# Side-chain variants of a minibinder against a SnoaL-like domain-containing protein

The target is a SnoaL-like domain-containing protein with the sequence: MGLTAMESNLDIIRATYEGASEENVRNLLAALAPNATWTEAAGFPYAGTYTGPEAIIANVFQRLATEWIDYRAEVHTYLADGDRVAAFGVYSGTYRKTGKAMTATFAHLYRLKDGKIVSMEQYVDSAMVRQALVD

The starting design is a minibinder of 87 residues: LSKFLKKIKKEVKKIVKDFLKKNPGADPLEVVNNLGGKVFKAVSSVKSDDDLAEMLLAAWNFAKADGDTAAANAIDLLSFFVMFTRN

The site on the target is mostly helical. One stretch presents S21, E22, V25, R26, L29 and A30, and another presents P53, E54, I57, A58, F61, Q62, A65 and T66, while Y71 and R96 lie in loops. The binder's helix 2 meets the first stretch, helix 3 reaches target T66 and R96, and helix 4 spans both stretches. Both chains have a leucine at position 29.

Every structure and outcome here reflects a computational prediction, not a laboratory measurement. Each candidate adds a mutation to the baseline, the best design up to that point, and is compared with it.

## S79T

If S79T is tested, it should come out far ahead of the starting design. On binder helix 4, the serine only grazes target Q62 and A65, whereas the threonine settles against Q62. Threonine keeps the hydroxyl and adds a methyl group, which plausibly fills a small gap beside the glutamine without sacrificing polarity. The mutation is carried forward.

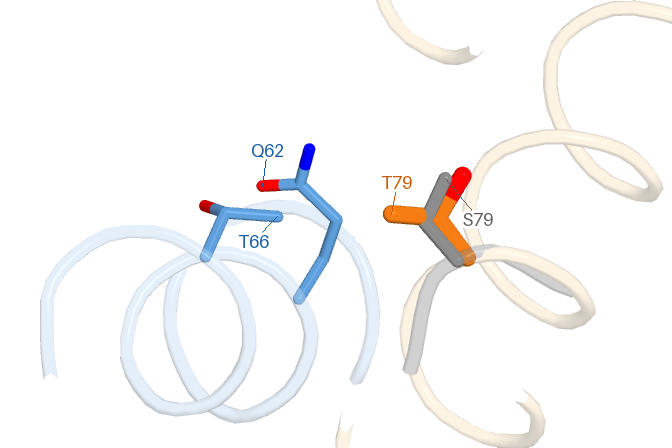
S79T beside target Q62 and T66, with the old side chain in gray, the new one in orange and the target's residues in blue. Each close-up shows one of several predicted models, with close polar atoms joined by dashes; a bond that most other predictions lack is treated as absent in the text.

## F40K

The F40K variant is predicted to bind the target better. The phenylalanine on binder helix 2 has no lasting contact with the target, while the lysine forms a salt bridge with target E22. The gain need not come from that bridge, since replacing an unused hydrophobic ring with a polar side chain may be helpful in itself. The baseline becomes S79T+F40K.

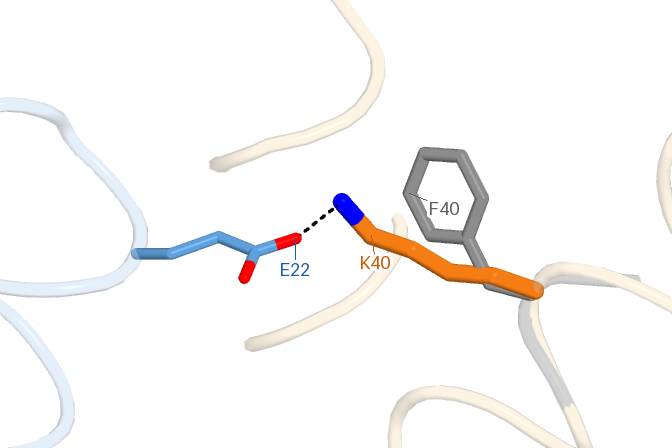
F40K shown with target E22.

## N73I

With N73I, the binder's predicted affinity falls sharply. Both side chains at this helix 4 position lie against target E54, but the variant loses a salt bridge that the baseline makes elsewhere, between binder D49 and target R96. A branched hydrocarbon is probably a poorer neighbour for a carboxylate than a polar amide is. The baseline keeps N73.

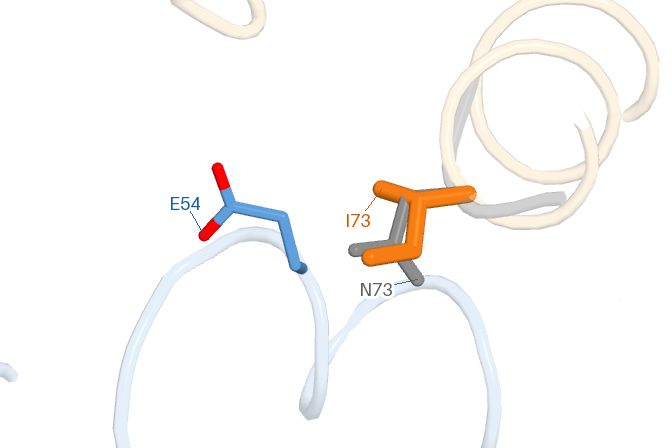
N73I shown with target E54.

## N73E

A candidate carrying N73E should finish level with the baseline. The glutamate still rests against target E54, although it brings a like charge close to it. Set beside the isoleucine result, this suggests that polarity matters more here than charge, perhaps because water can screen the neighbouring carboxylates. The mutation is not adopted.

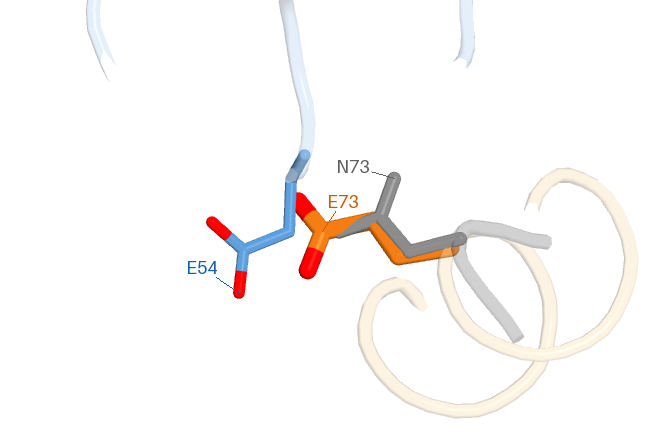
Target E54 in a close-up of N73E.

## L29G

The L29G variant is expected to bind much more weakly. Binder L29, on helix 2, nestles among target R26, L29 and A30, whereas glycine only brushes the target's leucine. Removing the side chain probably leaves this patch uncovered, and the flexibility of glycine may also loosen the helix. The leucine is retained.

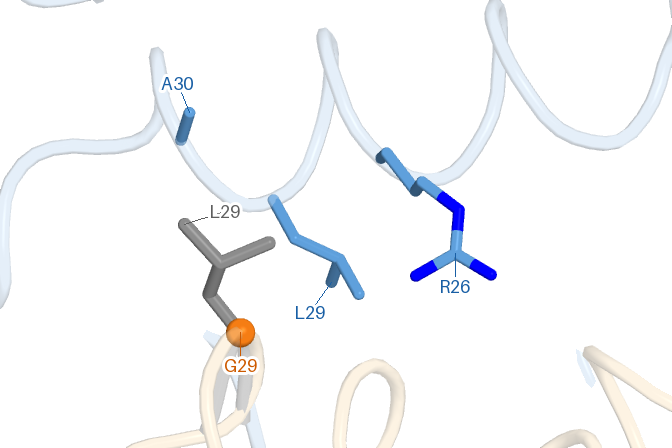
Binder mutation L29G with target R26, L29 and A30.

## K40N

When K40N is introduced, computed affinity holds steady. The asparagine has no persistent partner on the target, so the salt bridge to target E22 disappears, and binder F81 also loses touch with target R26. The bridge thus appears dispensable, and the earlier gain at this position more likely came from removing the phenylalanine. K40 stays in the baseline.

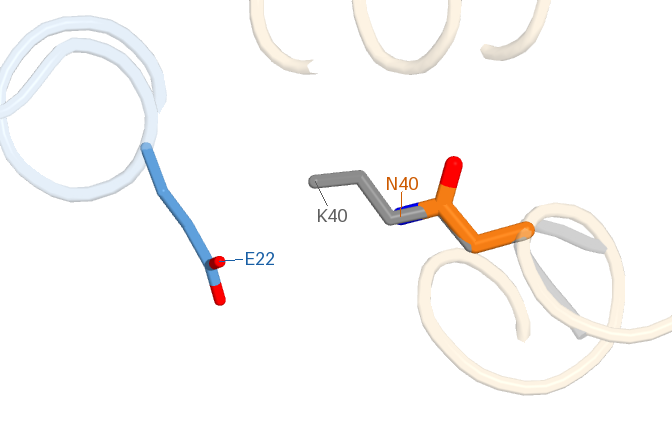
K40N shown with target E22.

## F80Y

If F80Y is tested, it should come out even with the baseline. From binder helix 4, either ring lies against the hydrophobic surface formed by target V25, I57 and F61. The added hydroxyl seems to be accommodated without contributing anything, which fits the unchanged set of partners. The baseline keeps F80.

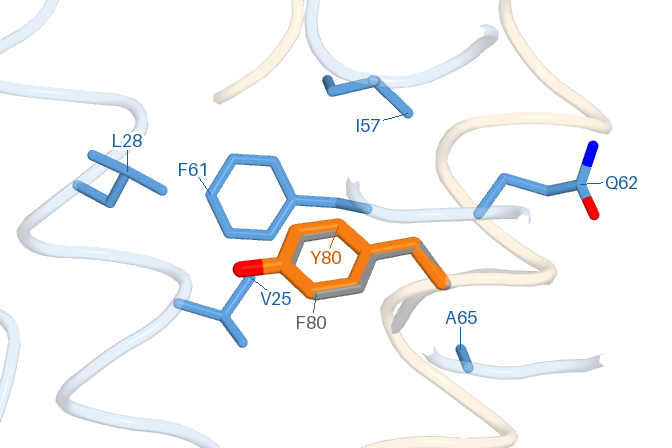
F80Y among target V25, L28, I57, F61, Q62 and A65.

## L29Y

The L29Y variant is modelled as a far weaker binder. Tyrosine still reaches target R26 and A30, but it gives up the contact with target L29. A long, flat ring apparently cannot reproduce the fit of the branched leucine, so bulk alone does not satisfy this patch. The mutation is set aside.

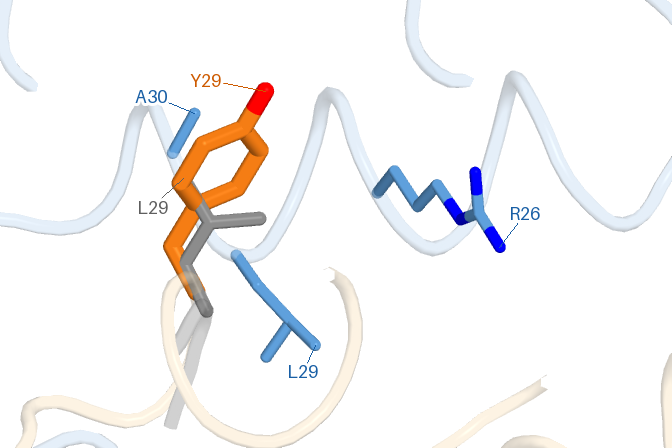
Binder mutation L29Y beside target R26, L29 and A30.

## L29M

With L29M, predicted affinity drops steeply. Methionine maintains contact with target R26 and L29 but loses A30, and binder F81 again parts from target R26. Since even this conservative exchange is costly, the patch seems to favor the particular shape of leucine over hydrophobicity in general. Binder L29 remains.

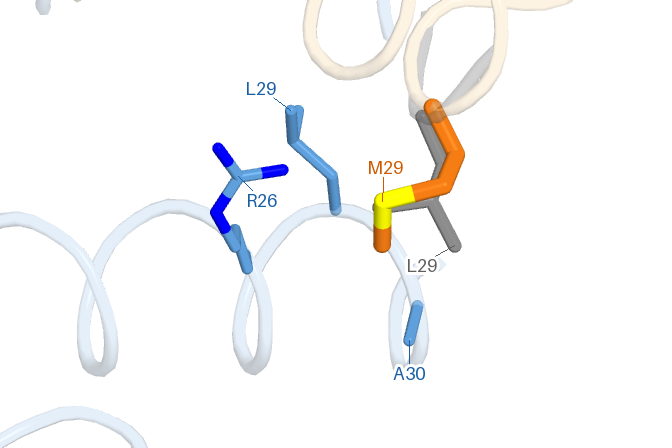
Target R26, L29 and A30 around binder mutation L29M.

## P28L

A candidate with P28L should perform about as well as the baseline. The proline on binder helix 2 touches target L29, and leucine keeps that contact while extending to target P53 and E54. The wider reach brings no predicted advantage, which the contacts alone do not explain. P28 is retained.

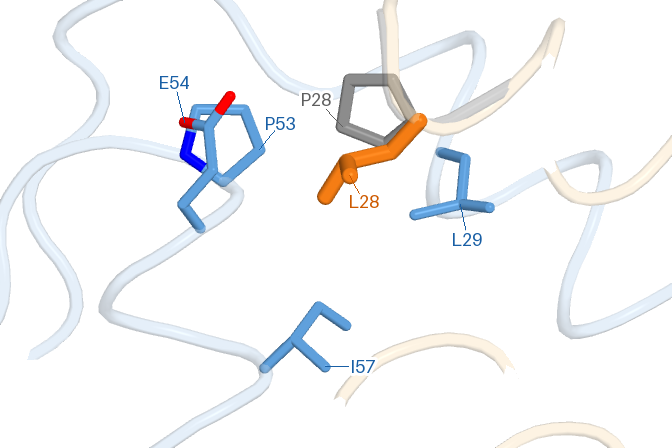
P28L with target L29, P53, E54 and I57.

## F80I

The F80I variant is predicted to bind far less well. Isoleucine stays against target I57 and F61 and picks up Q62 and A65, but it no longer reaches V25.

The surrounding interface also rearranges. Binder L57 meets target T66, binder N73 hydrogen-bonds to target E54, and binder F84 trades its packing against target S21 for a backbone hydrogen bond. Meanwhile, binder F81 leaves target V25, and the L29 residues of the two chains separate. Given that tyrosine is tolerated, an aromatic ring at binder position 80 probably seats the hydrophobic centre in a way the new contacts cannot replace. F80 stays.

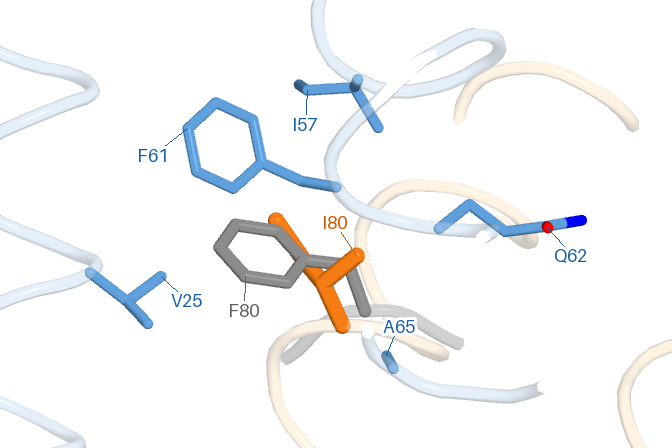
F80I among target V25, I57, F61, Q62 and A65.

## P28F

Introducing P28F lowers the computed affinity greatly. Unlike the proline, which rests on target L29, phenylalanine finds no stable partner. Binder V32 and F81 both lose target R26, and the salt bridge from binder D49 to target R96 is lost too. Because leucine fits here, the larger, more rigid ring may be what shifts the binder on the site. The baseline is unchanged.

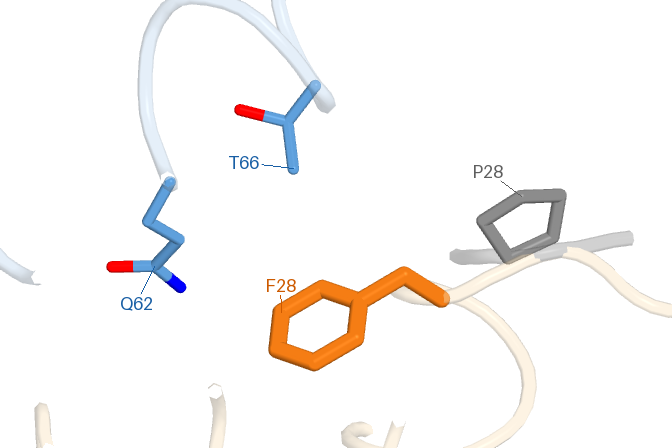
P28F with target Q62 and T66, the baseline binder overlaid on the variant's pose.

## T85L

If T85L is tested, it should fall far behind the baseline. The threonine, near the end of binder helix 4, sits against target S21 and E22. With leucine, the binder cannot be placed reliably on the target, so there are no new contacts to interpret. One possibility is that this polar spot cannot take a larger, purely hydrophobic group. T85 is kept.

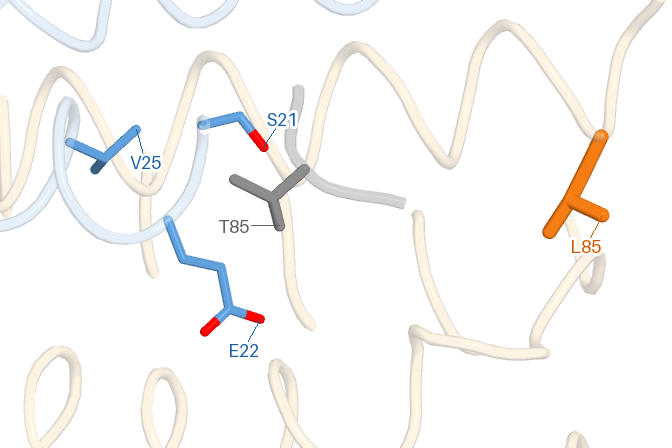
T85L with target S21, E22 and V25, the variant overlaid on the baseline's pose.

## D76S

The D76S variant is expected to bind more tightly. On binder helix 4, the aspartate touches target A58 and hydrogen-bonds to target Q62, and serine retains only the hydrogen bond. Elsewhere, binder L57 now meets target Q62 and T66, and binder W60 also closes against Q62. The smaller, uncharged side chain may let these neighbours approach while preserving the polar link. The baseline becomes S79T+F40K+D76S.

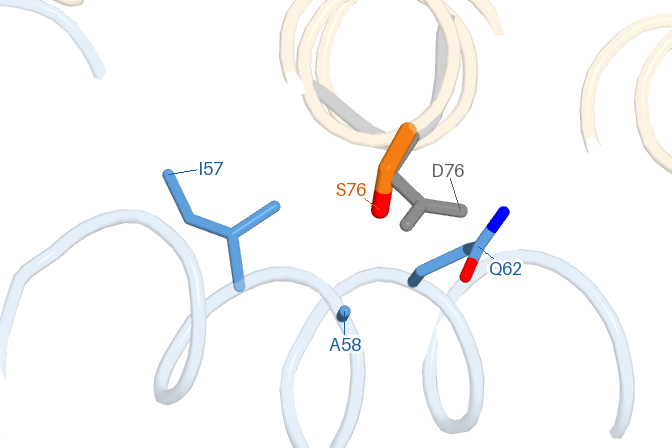
D76S beside target I57, A58 and Q62.

## F81Y

With F81Y, modelled affinity is essentially unchanged. The phenylalanine on binder helix 4 lies across target E22, V25 and R26. Tyrosine keeps the packing with E22 and V25 and engages R26 through a hydrogen bond. That bond may only repay the cost of taking the polar groups away from water. The mutation is not carried forward.

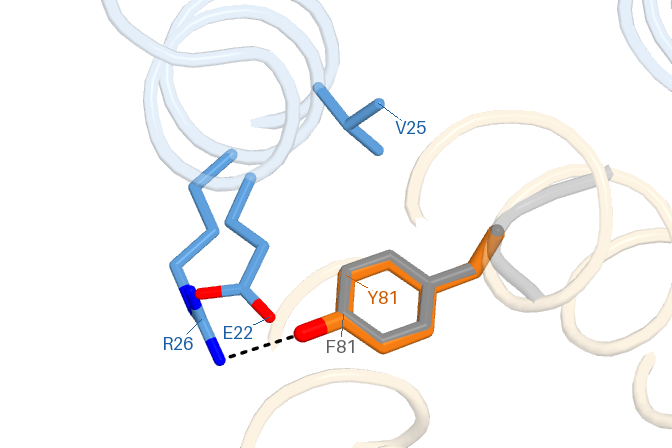
F81Y with target E22, V25 and R26.

## K40E

A candidate bearing K40E should come out level with the baseline. Reversing the charge removes the salt bridge with target E22, and the glutamate makes no sustained contact of its own. Lysine, asparagine and glutamate thus behave alike, supporting the inference that this position benefits from polarity regardless of charge. K40 is left in place.

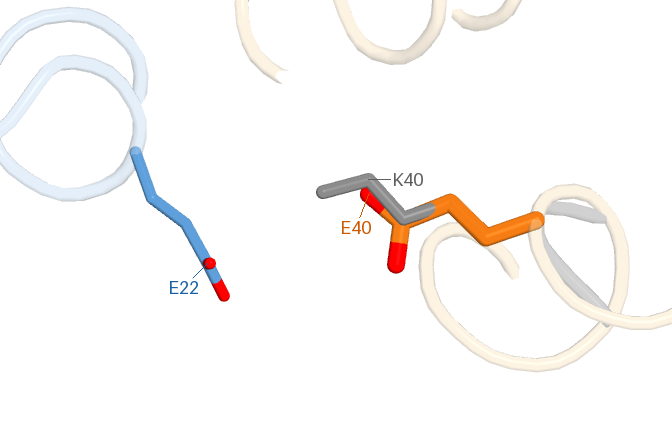
Target E22 in a close-up of K40E.

## A53S

The A53S variant is predicted to bind about as well as the baseline. On binder helix 3, alanine and serine both sit against target T66. They are close in size, and a threonine offers both a methyl and a hydroxyl, so it plausibly suits either neighbour. The baseline keeps A53.

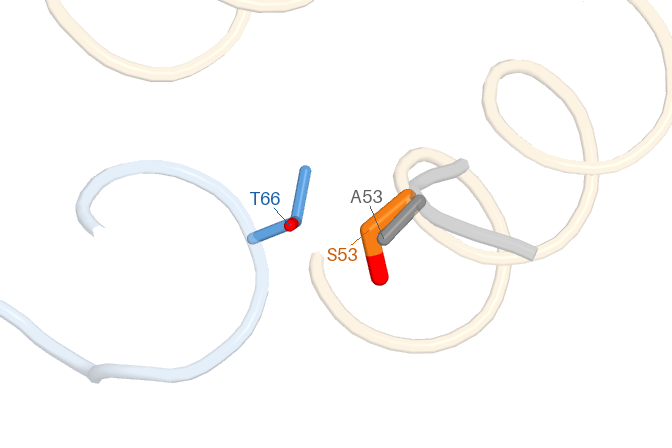
A53S shown with target T66.

## L77I

When the binder is modified by L77I, its expected affinity holds steady. The leucine on helix 4 spans target L29 and I57, whereas isoleucine touches only I57. Binder F80 gains a contact with target L28, so a small redistribution of hydrophobic packing may offset the loss. L77 is retained.

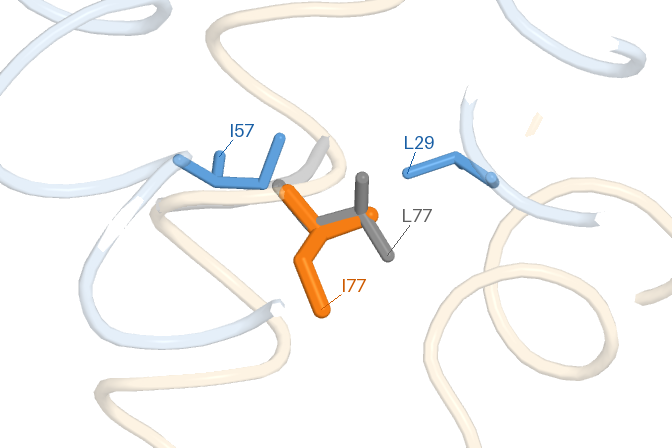
L77I beside target L29 and I57.

## F84V

If F84V is tested, it should roughly match the baseline. The phenylalanine on binder helix 4 covers target S21 and V25. Valine gives up that packing and makes a backbone hydrogen bond to S21, while binder S76 gains contact with target A58. Either the ring contributes little or these new contacts compensate for it. The mutation is not adopted.

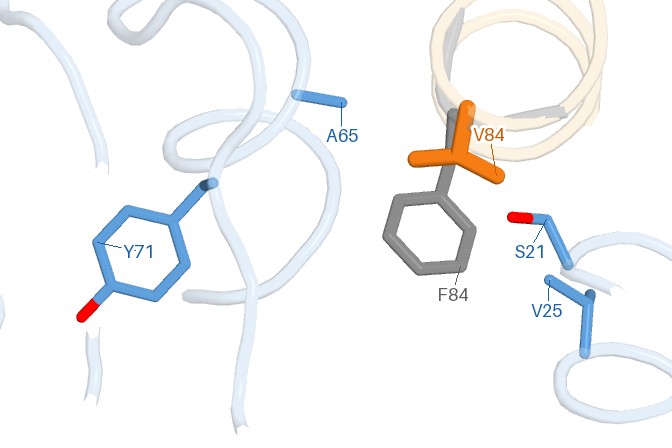
F84V with target S21, V25, A65 and Y71.

## The combined design, S79T+F40K+D76S

The best design of the series has the sequence: LSKFLKKIKKEVKKIVKDFLKKNPGADPLEVVNNLGGKVKKAVSSVKSDDDLAEMLLAAWNFAKADGDTAAANAISLLTFFVMFTRN

It is predicted to bind far better than the starting design, and its interface is modelled with confidence.

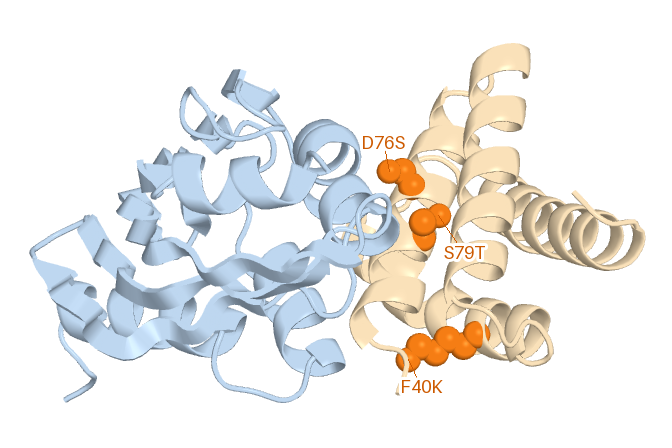
The whole final complex, with the target in pale blue, the binder in pale orange and the side chains changed by S79T+F40K+D76S as orange spheres.

## What the target asks of a binder

The predictions favor a closely fitted hydrophobic centre. Binder position 29 prefers leucine against target R26, L29 and A30, and position 80 prefers an aromatic ring, phenylalanine or tyrosine, against target V25, I57 and F61. Nearby binder positions are more forgiving, accepting isoleucine at 77, tyrosine at 81 or valine at 84, each tried singly.

Around that centre, they favor compact polar side chains on the binder: threonine at 79 and serine at 76 beside target Q62, and threonine at 85 beside target S21 and E22. Binder positions 40 and 73 do best when polar, with no particular charge required, and 53 accepts alanine or serine. The final model also links binder N33 to target R26 by a hydrogen bond, and binder D49 and D50 to target R96 by salt bridges, although no candidate mutates these residues.

The changes to avoid in the binder are glycine, methionine or tyrosine at 29, isoleucine at 73 or 80, phenylalanine at 28 and leucine at 85. An extra contact does not by itself raise predicted affinity, and the favored designs preserve the shape of the hydrophobic fit while keeping its polar surroundings polar.